# Side-chain substitutions in a nanobody directed at (S)-hydroxynitrile lyase

Target, a flowering-plant (S)-hydroxynitrile lyase: MCSRSPNPEAQKKHFVLVHGAGHGAWCWYKLSALLTSAGHNVTALDLAASGDNPKQINQVHCFADYVEPLIEFMESLPPDERVILVGHSMGGAGISIAMERFPEKISAAVFATALMPGPAISYLTIFEEVSSRLEFMDSQYRFDKGLNNPPTSAIFGPQRMTSVFYQLSPPEDLALALSSLRFFPLFDEEIKLTKEKYGSVPRVYIVCDQDLTIGEDVQRWMIKENPPHEVKMINGSDHMLMFSKPQEFFSTLQEISDQYS

Starting nanobody: QVQLVESGGGLVQAGGSLRLSCAASGITFSIQAMGWYRQAPGKERELVAGIETYDGTPYYADSVKGRFTISRDNAKNTVYLQMNSLKPEDTAVYYCAARVIIRGLERYWGQGTQVTVSS

Computed backbone of the complex, before any changes:
Amino acid sequence: MCSRSPNPEAQKKHFVLVHGAGHGAWCWYKLSALLTSAGHNVTALDLAASGDNPKQINQVHCFADYVEPLIEFMESLPPDERVILVGHSMGGAGISIAMERFPEKISAAVFATALMPGPAISYLTIFEEVSSRLEFMDSQYRFDKGLNNPPTSAIFGPQRMTSVFYQLSPPEDLALALSSLRFFPLFDEEIKLTKEKYGSVPRVYIVCDQDLTIGEDVQRWMIKENPPHEVKMINGSDHMLMFSKPQEFFSTLQEISDQYS
Amino acid sequence: QVQLVESGGGLVQAGGSLRLSCAASGITFSIQAMGWYRQAPGKERELVAGIETYDGTPYYADSVKGRFTISRDNAKNTVYLQMNSLKPEDTAVYYCAARVIIRGLERYWGQGTQVTVSS
Repeated sequence: MCSRSPNPEAQKKHFVLVHGAGHGAWCWYKLSALLTSAGHNVTALDLAASGDNPKQINQVHCFADYVEPLIEFMESLPPDERVILVGHSMGGAGISIAMERFPEKISAAVFATALMPGPAISYLTIFEEVSSRLEFMDSQYRFDKGLNNPPTSAIFGPQRMTSVFYQLSPPEDLALALSSLRFFPLFDEEIKLTKEKYGSVPRVYIVCDQDLTIGEDVQRWMIKENPPHEVKMINGSDHMLMFSKPQEFFSTLQEISDQYS
Repeated sequence: QVQLVESGGGLVQAGGSLRLSCAASGITFSIQAMGWYRQAPGKERELVAGIETYDGTPYYADSVKGRFTISRDNAKNTVYLQMNSLKPEDTAVYYCAARVIIRGLERYWGQGTQVTVSS
């Protein structure tokens, strides 16, 4: 009879992983395996029109539509359960909405090189700052409201994915991404976040120093304007830290889960 | 830069048909959508039909639905407007337009081609 190794279930947590623009639950496969092997519960969500979610992008008109899977999941949690909510990139906007709606169900919110809006700095201000610095390259827009109106959604092109998202990531993970990307919505909508609800949730920002999509200077700017409880750094990571630095990301999340319960 | 060259306009009797063509050249890989606008004398330029580069999704003004068909040759960056059952109120200068990303999303226009529908 083998004895159990030291019991990781004494430290068992529930991680909820929220992807960024164009991505889906599939992008978490390495991190999910690491967290599960360490004894944690892991939920990797597909937002609307993302990954395997059955909605089409033309059915997603506002943040409420987009984040509906996350909101439904948070509503379904038992009353005493708290989760560690992790948002990557645009997923930072999604988890911010959840923090405002369900602050009591979140033990910590982790912004992994993510958009981090707050009561003093709006989503649209951050989105514009990031967008003004990007080369669009071979990406494509859709115009569901007609050609006279602003575009309603976008999809990243292979050159943009290769050169500014995945430049330090394994080529097999880029290949997965290129086969799995979907359109993501472009909203002209603000997110209302309050000090009382959003601000009551412990926040940790993970800085990625080689991110060519959200540069470290922009990450630090968001941190300055909307200070989190803690700042962690992963050196040598591109925008896709779950692929370029999966072990370091895992170790960082374990540290965070030990600190916030 | 993107250049748009229209052709196919002319004079036609009511009930007749015309086919407009617009060939795009230059930095064509950055074209997001192409389409046709028209401007009658004394009126504002209005969208007639458009087509997205990504999947060829067409759009039509209500006044032309069922009569006009937009299509695209993906290899040539050329769009066509088949105009059937033409009416005198379709008389206008027809402009090809493209939505193009250079540094931001910009709109480019052709020189225009006259379509005149006589009663």

Residues are numbered sequentially along each chain, not by an antibody scheme. The site centres on a short target strand, Q140–R142, and the neighbouring loops, which present F136, F143, L147, N148, P151 and F183. In the starting design, nanobody Q32 in CDR1 hydrogen-bonds to the strand's backbone, E52 and D55 in CDR2 form salt bridges with target R142, and CDR3 lies over the aromatic side chains. Framework Y37 and L47 meet target N148 and L147.

All structures and changes in binding are computed, and none has been checked by measurement. Each step modifies the current lead, initially the starting nanobody, and is compared with it.

## Step 1: Y54→W and I101→V

Y54→W in CDR2 and I101→V in CDR3 are predicted to leave binding about the same, so the lead is unchanged. Tryptophan keeps the tyrosine's contacts with target Q140 and F183 and extends to I155. Valine, like isoleucine, touches target F136 and Y141. Elsewhere, nanobody Y59 loses contact with target G146. Both replacements are conservative and appear to do much the same job as the originals.

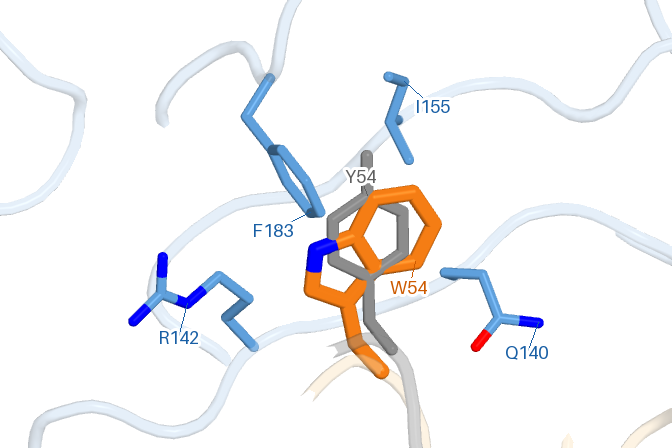
Y54→W beside target Q140, R142, I155 and F183, with the old side chain in gray, the new one in orange and target residues in blue. Here and below, any dashes link polar atoms that lie close in one sampled model; the discussion ignores those that don't recur across predictions.

## Step 2: G50→L and L105→Q

Together, G50→L in CDR2 and L105→Q in CDR3 are predicted to weaken binding greatly, and the pair is dropped. The variant cannot be placed reliably on the target. In the lead, G50 grazes target L147, while L105 rests against target Y141, F143 and P151. A polar amide probably suits that hydrophobic patch poorly, and leucine may crowd the space at position 50.

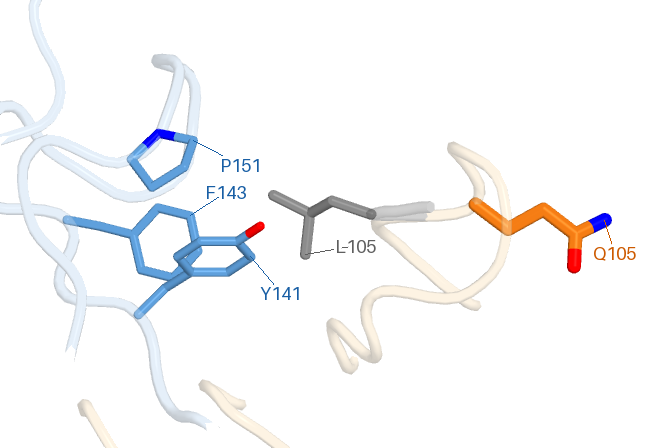
L105→Q overlaid on the lead's pose, with target Y141, F143 and P151.

## Step 3: M34→V and I102→V

M34→V in CDR1 with I102→V in CDR3 is predicted to strengthen binding, and this variant becomes the current lead. Position 34 only brushes target L147 before and after, and position 102 has no persistent target contact in either form. Nanobody Y59 loses its contact with target G146. The contacts do not explain the gain.

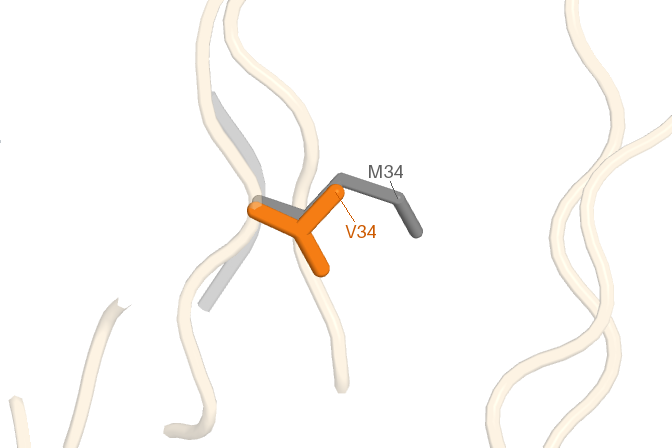
M34→V, with no target residue near enough to be drawn.

## Step 4: Y54→H and L105→A

Combining Y54→H with L105→A is predicted to weaken binding sharply. No dependable pose emerges, and the lead stays. Histidine offers a smaller, more polar ring where tyrosine meets target Q140 and F183, and alanine is probably too short to cover target Y141, F143 and P151 as leucine does. Either loss could contribute.

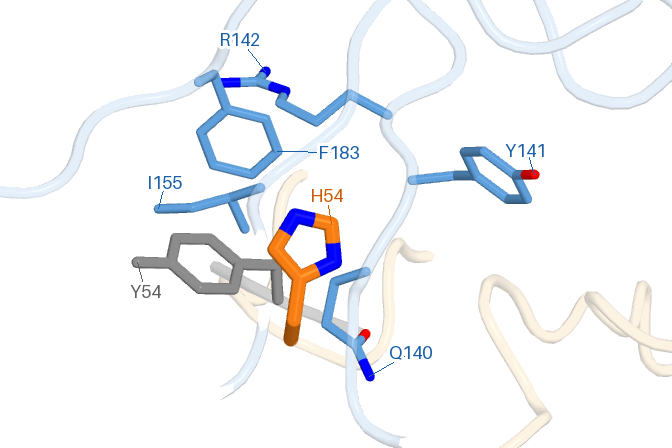
Y54→H overlaid on the lead's pose, near target Q140, R142, I155 and F183.

## Step 5: G50→V and L105→E

With G50→V and L105→E, binding is predicted to weaken greatly, and neither is kept. The binding geometry is unresolved. Glutamate would put a charge against the target's Y141, F143 and P151 rings, where shedding water is costly. Valine also adds a branched side chain near target L147, so the two effects cannot be separated.

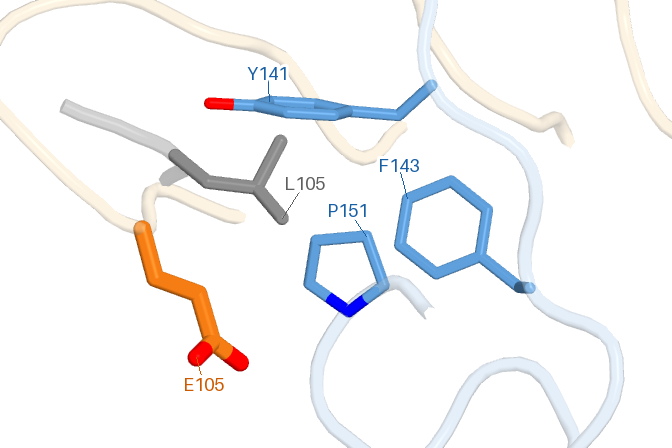
L105→E overlaid on the lead's pose, facing target Y141, F143 and P151.

## Step 6: R99→K and L105→M

The CDR3 pair R99→K and L105→M is predicted to weaken binding and is not carried forward. Lysine preserves arginine's contact with target F143 and its hydrogen bond to the L147 backbone, and adds one to N149. Methionine still meets target F143 and P151 but no longer Y141. Poorer coverage of the aromatic patch may outweigh the added polar contact.

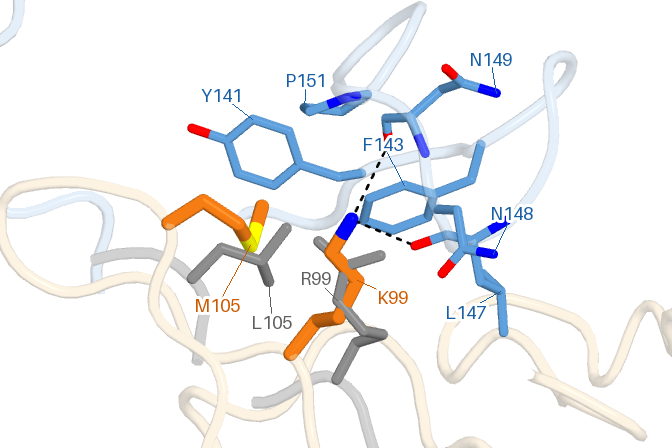
R99→K and L105→M among target Y141, F143, L147, N149 and P151.

## Step 7: E52→Y and D55→F

In CDR2, E52→Y and D55→F are predicted to weaken binding severely, so the lead is retained. The variant has no trustworthy pose. Both original acids pair with target R142, and E52 also hydrogen-bonds to the target's F143 backbone. Aromatic rings cannot replace those salt bridges, which probably matters more than relieving the like-charge proximity of E52 to target D144.

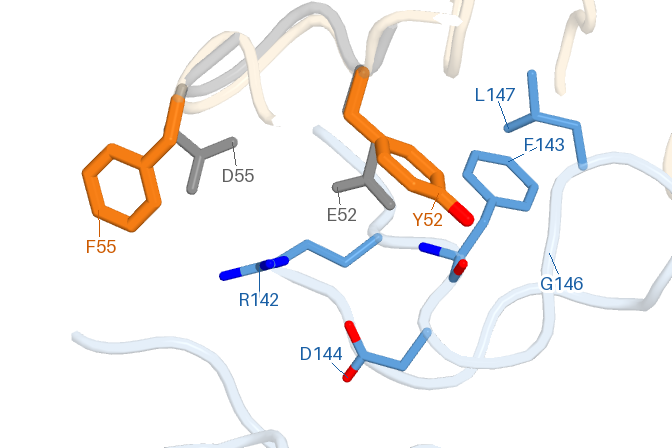
E52→Y and D55→F overlaid on the lead's pose, beside target R142, F143 and D144.

## Step 8: E52→L and Y54→W

E52→L alongside Y54→W is predicted to weaken binding, and the variant is set aside. Leucine touches target F143 but gives up both the backbone hydrogen bond and the R142 salt bridge. Nanobody D55 loses its salt bridge too, and W54 meets target Q140 without reaching F183. Nanobody A33 and L105 also slip from target F143 and Y141, respectively. Since W54 is tolerated in step 1, removal of the acid is the likelier cause.

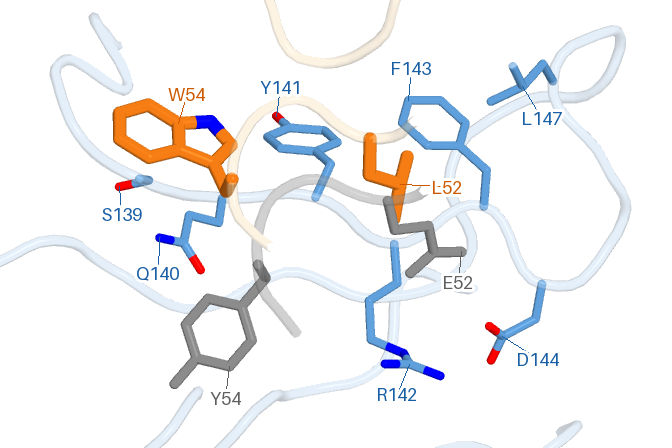
E52→L and Y54→W along target Q140, Y141, R142, F143 and D144.

## Step 9: L105→F and R107→W

Little change in binding is predicted for L105→F with R107→W, both in CDR3, and the lead stands. Phenylalanine keeps leucine's contacts with target Y141, F143 and P151, consistent with a need for hydrophobic coverage there. Tryptophan trades arginine's hydrogen bond to the target's L147 backbone for nonpolar contact with the same residue.

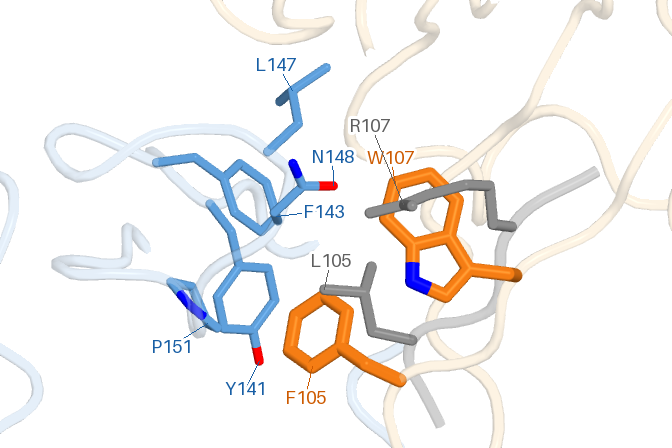
L105→F and R107→W with target Y141, F143, L147, N148 and P151.

## Step 10: R99→L and G104→K

R99→L and G104→K, both in CDR3, are predicted to strengthen binding, and both enter the current lead. Leucine forgoes the hydrogen bond to the target's L147 backbone and instead lies against both F143 and L147, a plausible match for these nonpolar side chains. Position 104 makes no lasting contact before or after.

The loop also seems to shift: nanobody V102 gains a backbone-to-backbone hydrogen bond with target F136, while L105 leaves target Y141 and P151. Nanobody Q32 loses contact with target Q140. The gain cannot be assigned to either substitution alone.

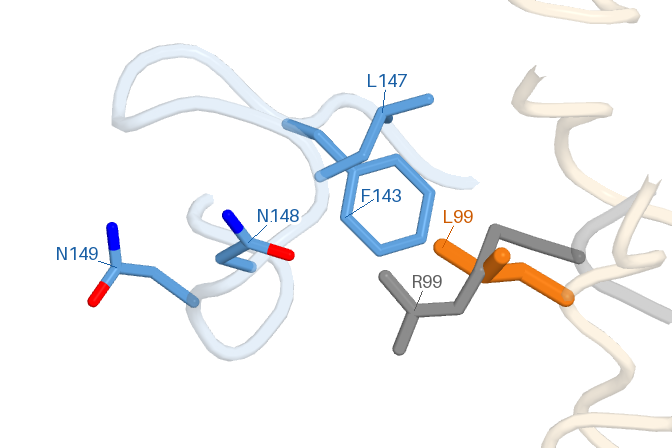
R99→L next to target F143, L147, N148 and N149.

## Step 11: I101→G and V102→I

Introducing I101→G with V102→I is predicted to weaken binding, leaving the lead as it is. I101 contacts target Y141 and P151, whereas glycine only skims P151. I102 reaches target F127, F136, Y141 and L186 but lacks valine's backbone hydrogen bond to F136.

Nanobody Q32 loses its hydrogen bonds to the target's S139 and Y141 backbone, and Y37 its bond to N148. New links from nanobody Y54 to target Q140 and from R103 to target D188 apparently do not compensate. A more flexible CDR3 may have settled in a way that disturbs the surrounding interface.

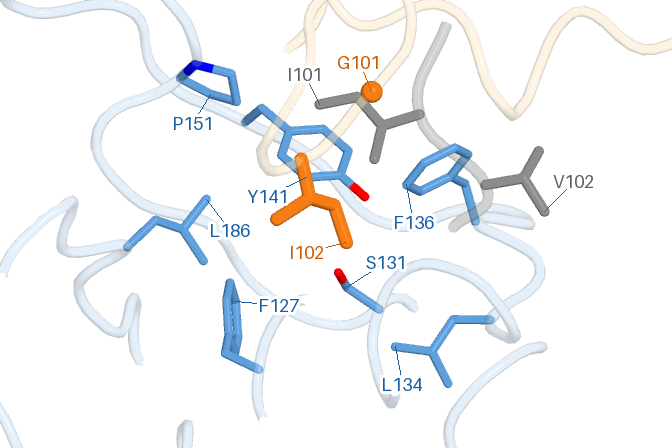
I101→G and V102→I, with the earlier nanobody overlaid on the new pose, near target F127, F136, Y141, P151 and L186.

## Step 12: G50→P and Y59→I

The CDR2 substitutions G50→P and Y59→I are predicted to weaken binding greatly and are discarded. The modelled pose is uncertain. Isoleucine lacks the hydroxyl with which Y59 can hydrogen-bond to the target's F143 backbone in this lead, and proline may distort the nanobody backbone near target L147. As in steps 2 and 5, a second substitution obscures the effect of replacing G50.

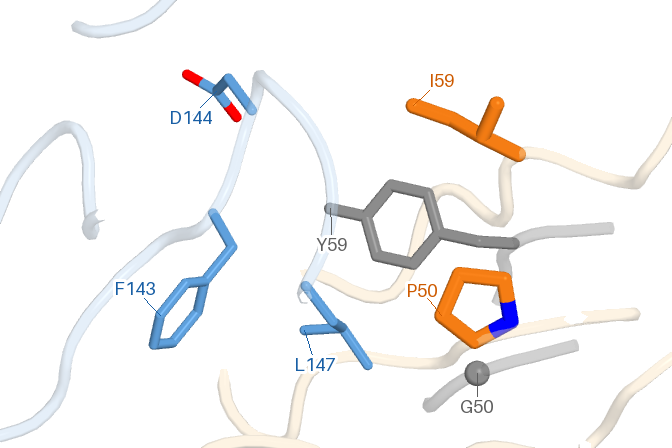
G50→P and Y59→I near target F143, D144 and L147.

## Step 13: F29→W and L99→P

F29→W in CDR1 plus L99→P is predicted to weaken binding markedly, and the lead is kept. Tryptophan makes fuller contact with target M137 than phenylalanine does, while proline retains target F143 but loses L147. Nanobody R103 gains a salt bridge with target E128, but E52 loses its bridge with R142. Proline may reshape the base of CDR3, although the bulkier residue 29 could also displace the nanobody.

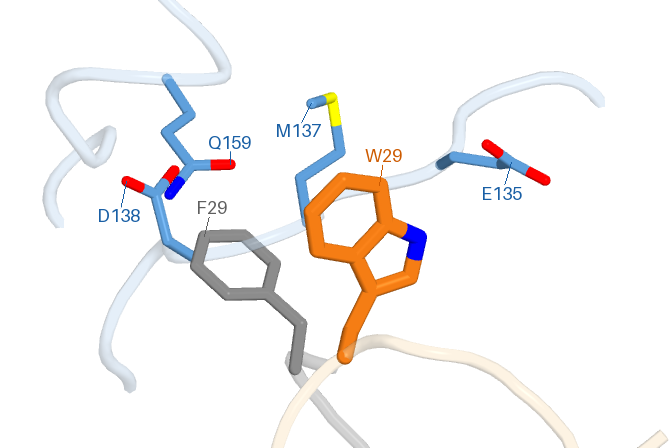
F29→W, with the earlier nanobody overlaid on the new pose, beside target E135, M137, D138 and Q159.

## Step 14: L99→M and R107→N

L99→M with R107→N is predicted to leave binding essentially unchanged and is not adopted. Methionine covers target F143 and L147 as leucine does. Asparagine loses the hydrogen bond to the L147 backbone and makes no stable contact, which suggests that this bond is dispensable. Elsewhere, gains and losses appear to balance: nanobody Q32 and L105 reach target F136 and Y141, respectively, while A33 leaves F143 and Y37 loses its hydrogen bond to N148.

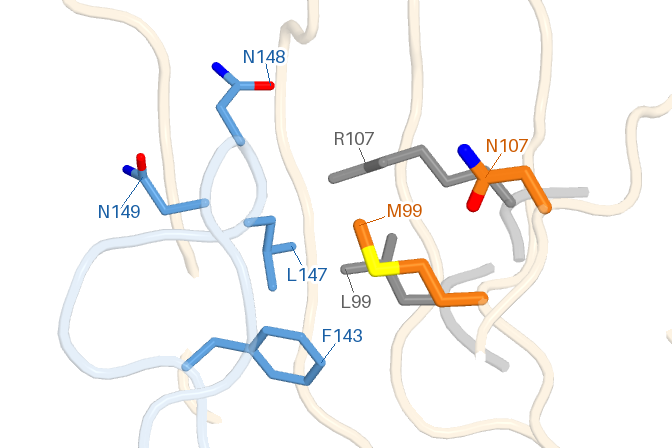
L99→M and R107→N by target F143, L147, N148 and N149.

## Step 15: F29→S and I101→A

F29→S and I101→A together are predicted to strengthen binding greatly, and the variant becomes the current lead. Serine gives up a marginal contact with target M137. Alanine meets target F136 and Y141, where isoleucine met Y141 and P151. Nanobody L105 regains target Y141 and P151, and Q32 gains F136.

The smaller side chains may let neighbouring residues seat more closely, with alanine retaining a methyl group and a backbone restraint that glycine lacks in step 11. Neither substitution is tested alone, so the credit belongs to the pair.

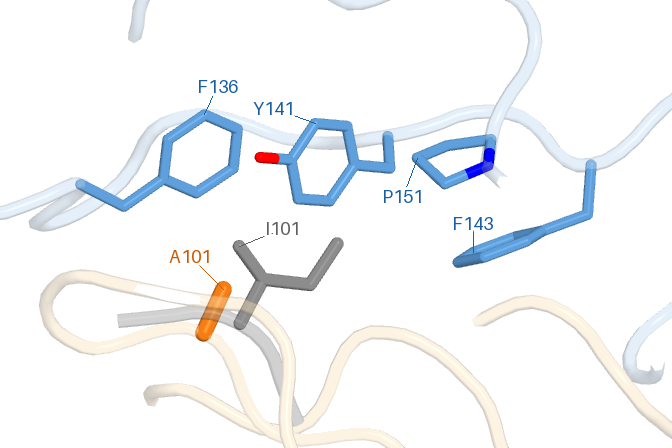
I101→A among target F136, Y141, F143 and P151.

## Step 16: Q32→L and R107→L

Q32→L in CDR1 with R107→L is predicted to weaken binding greatly, and the lead is unchanged. No reliable pose is obtained. Q32 contacts target F136, Y141 and F143 while hydrogen-bonding to the S139 and Y141 backbone, which a leucine side chain cannot do. R107's bond to the target's L147 backbone would also go, but its loss is tolerated in steps 9 and 14, making Q32→L the more probable cause.

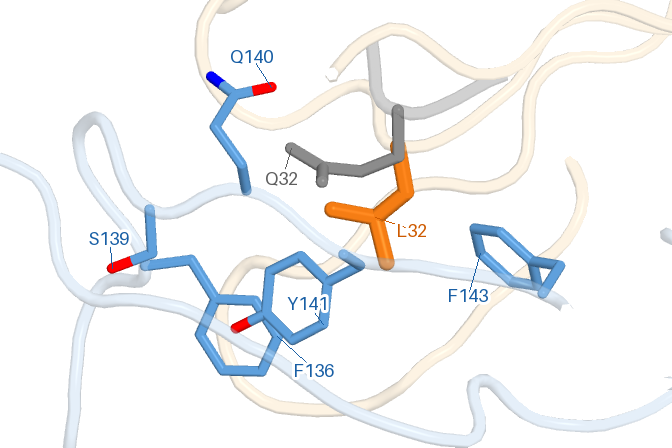
Q32→L beside target F136, S139, Q140, Y141 and F143.

## The resulting design

The best design overall comes from step 15 and carries F29→S, M34→V, R99→L, I101→A, I102→V and G104→K. It is predicted to bind much more strongly than the starting nanobody, with a confidently modelled interface.

Final nanobody: QVQLVESGGGLVQAGGSLRLSCAASGITSSIQAVGWYRQAPGKERELVAGIETYDGTPYYADSVKGRFTISRDNAKNTVYLQMNSLKPEDTAVYYCAALVAVRKLERYWGQGTQVTVSS

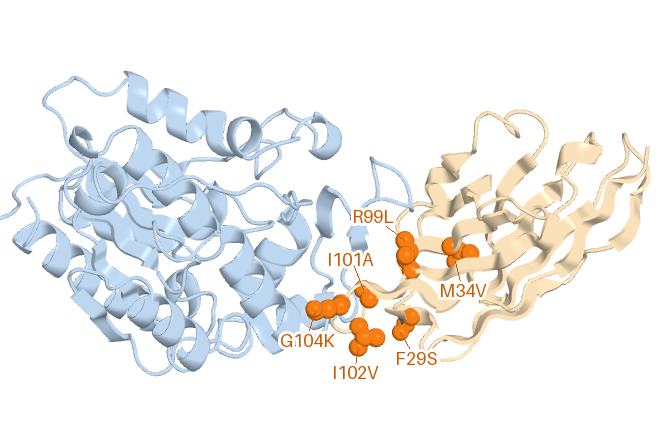
The final complex, with the target in pale blue, the nanobody in pale orange and side chains that differ from the start as orange spheres.

## What this target wants from a binder

The predictions favor polar anchors along the target strand. Nanobody Q32 supplies an amide that bonds to the S139 and Y141 backbone, while acidic E52 and D55 hold target R142, assisted by a hydrogen bond from T57. A large aromatic residue at position 54 covers target Q140 and F183.

Beside these anchors, the predictions favor well-fitted nonpolar side chains: leucine or methionine at 99 against target F143 and L147, leucine or phenylalanine at 105 against Y141, F143 and P151, and alanine at 101, alongside a small residue at 29. In the final model, nanobody V102 pairs its backbone with target F136, and R103 forms a salt bridge with target E135. Position 107 appears fairly tolerant.

Because every step pairs substitutions, the cautions are inferences. The predictions argue against hydrophobic replacements for Q32 or the CDR2 acids, polar or very small residues at 105, proline at 99, glycine at 101, and replacing G50.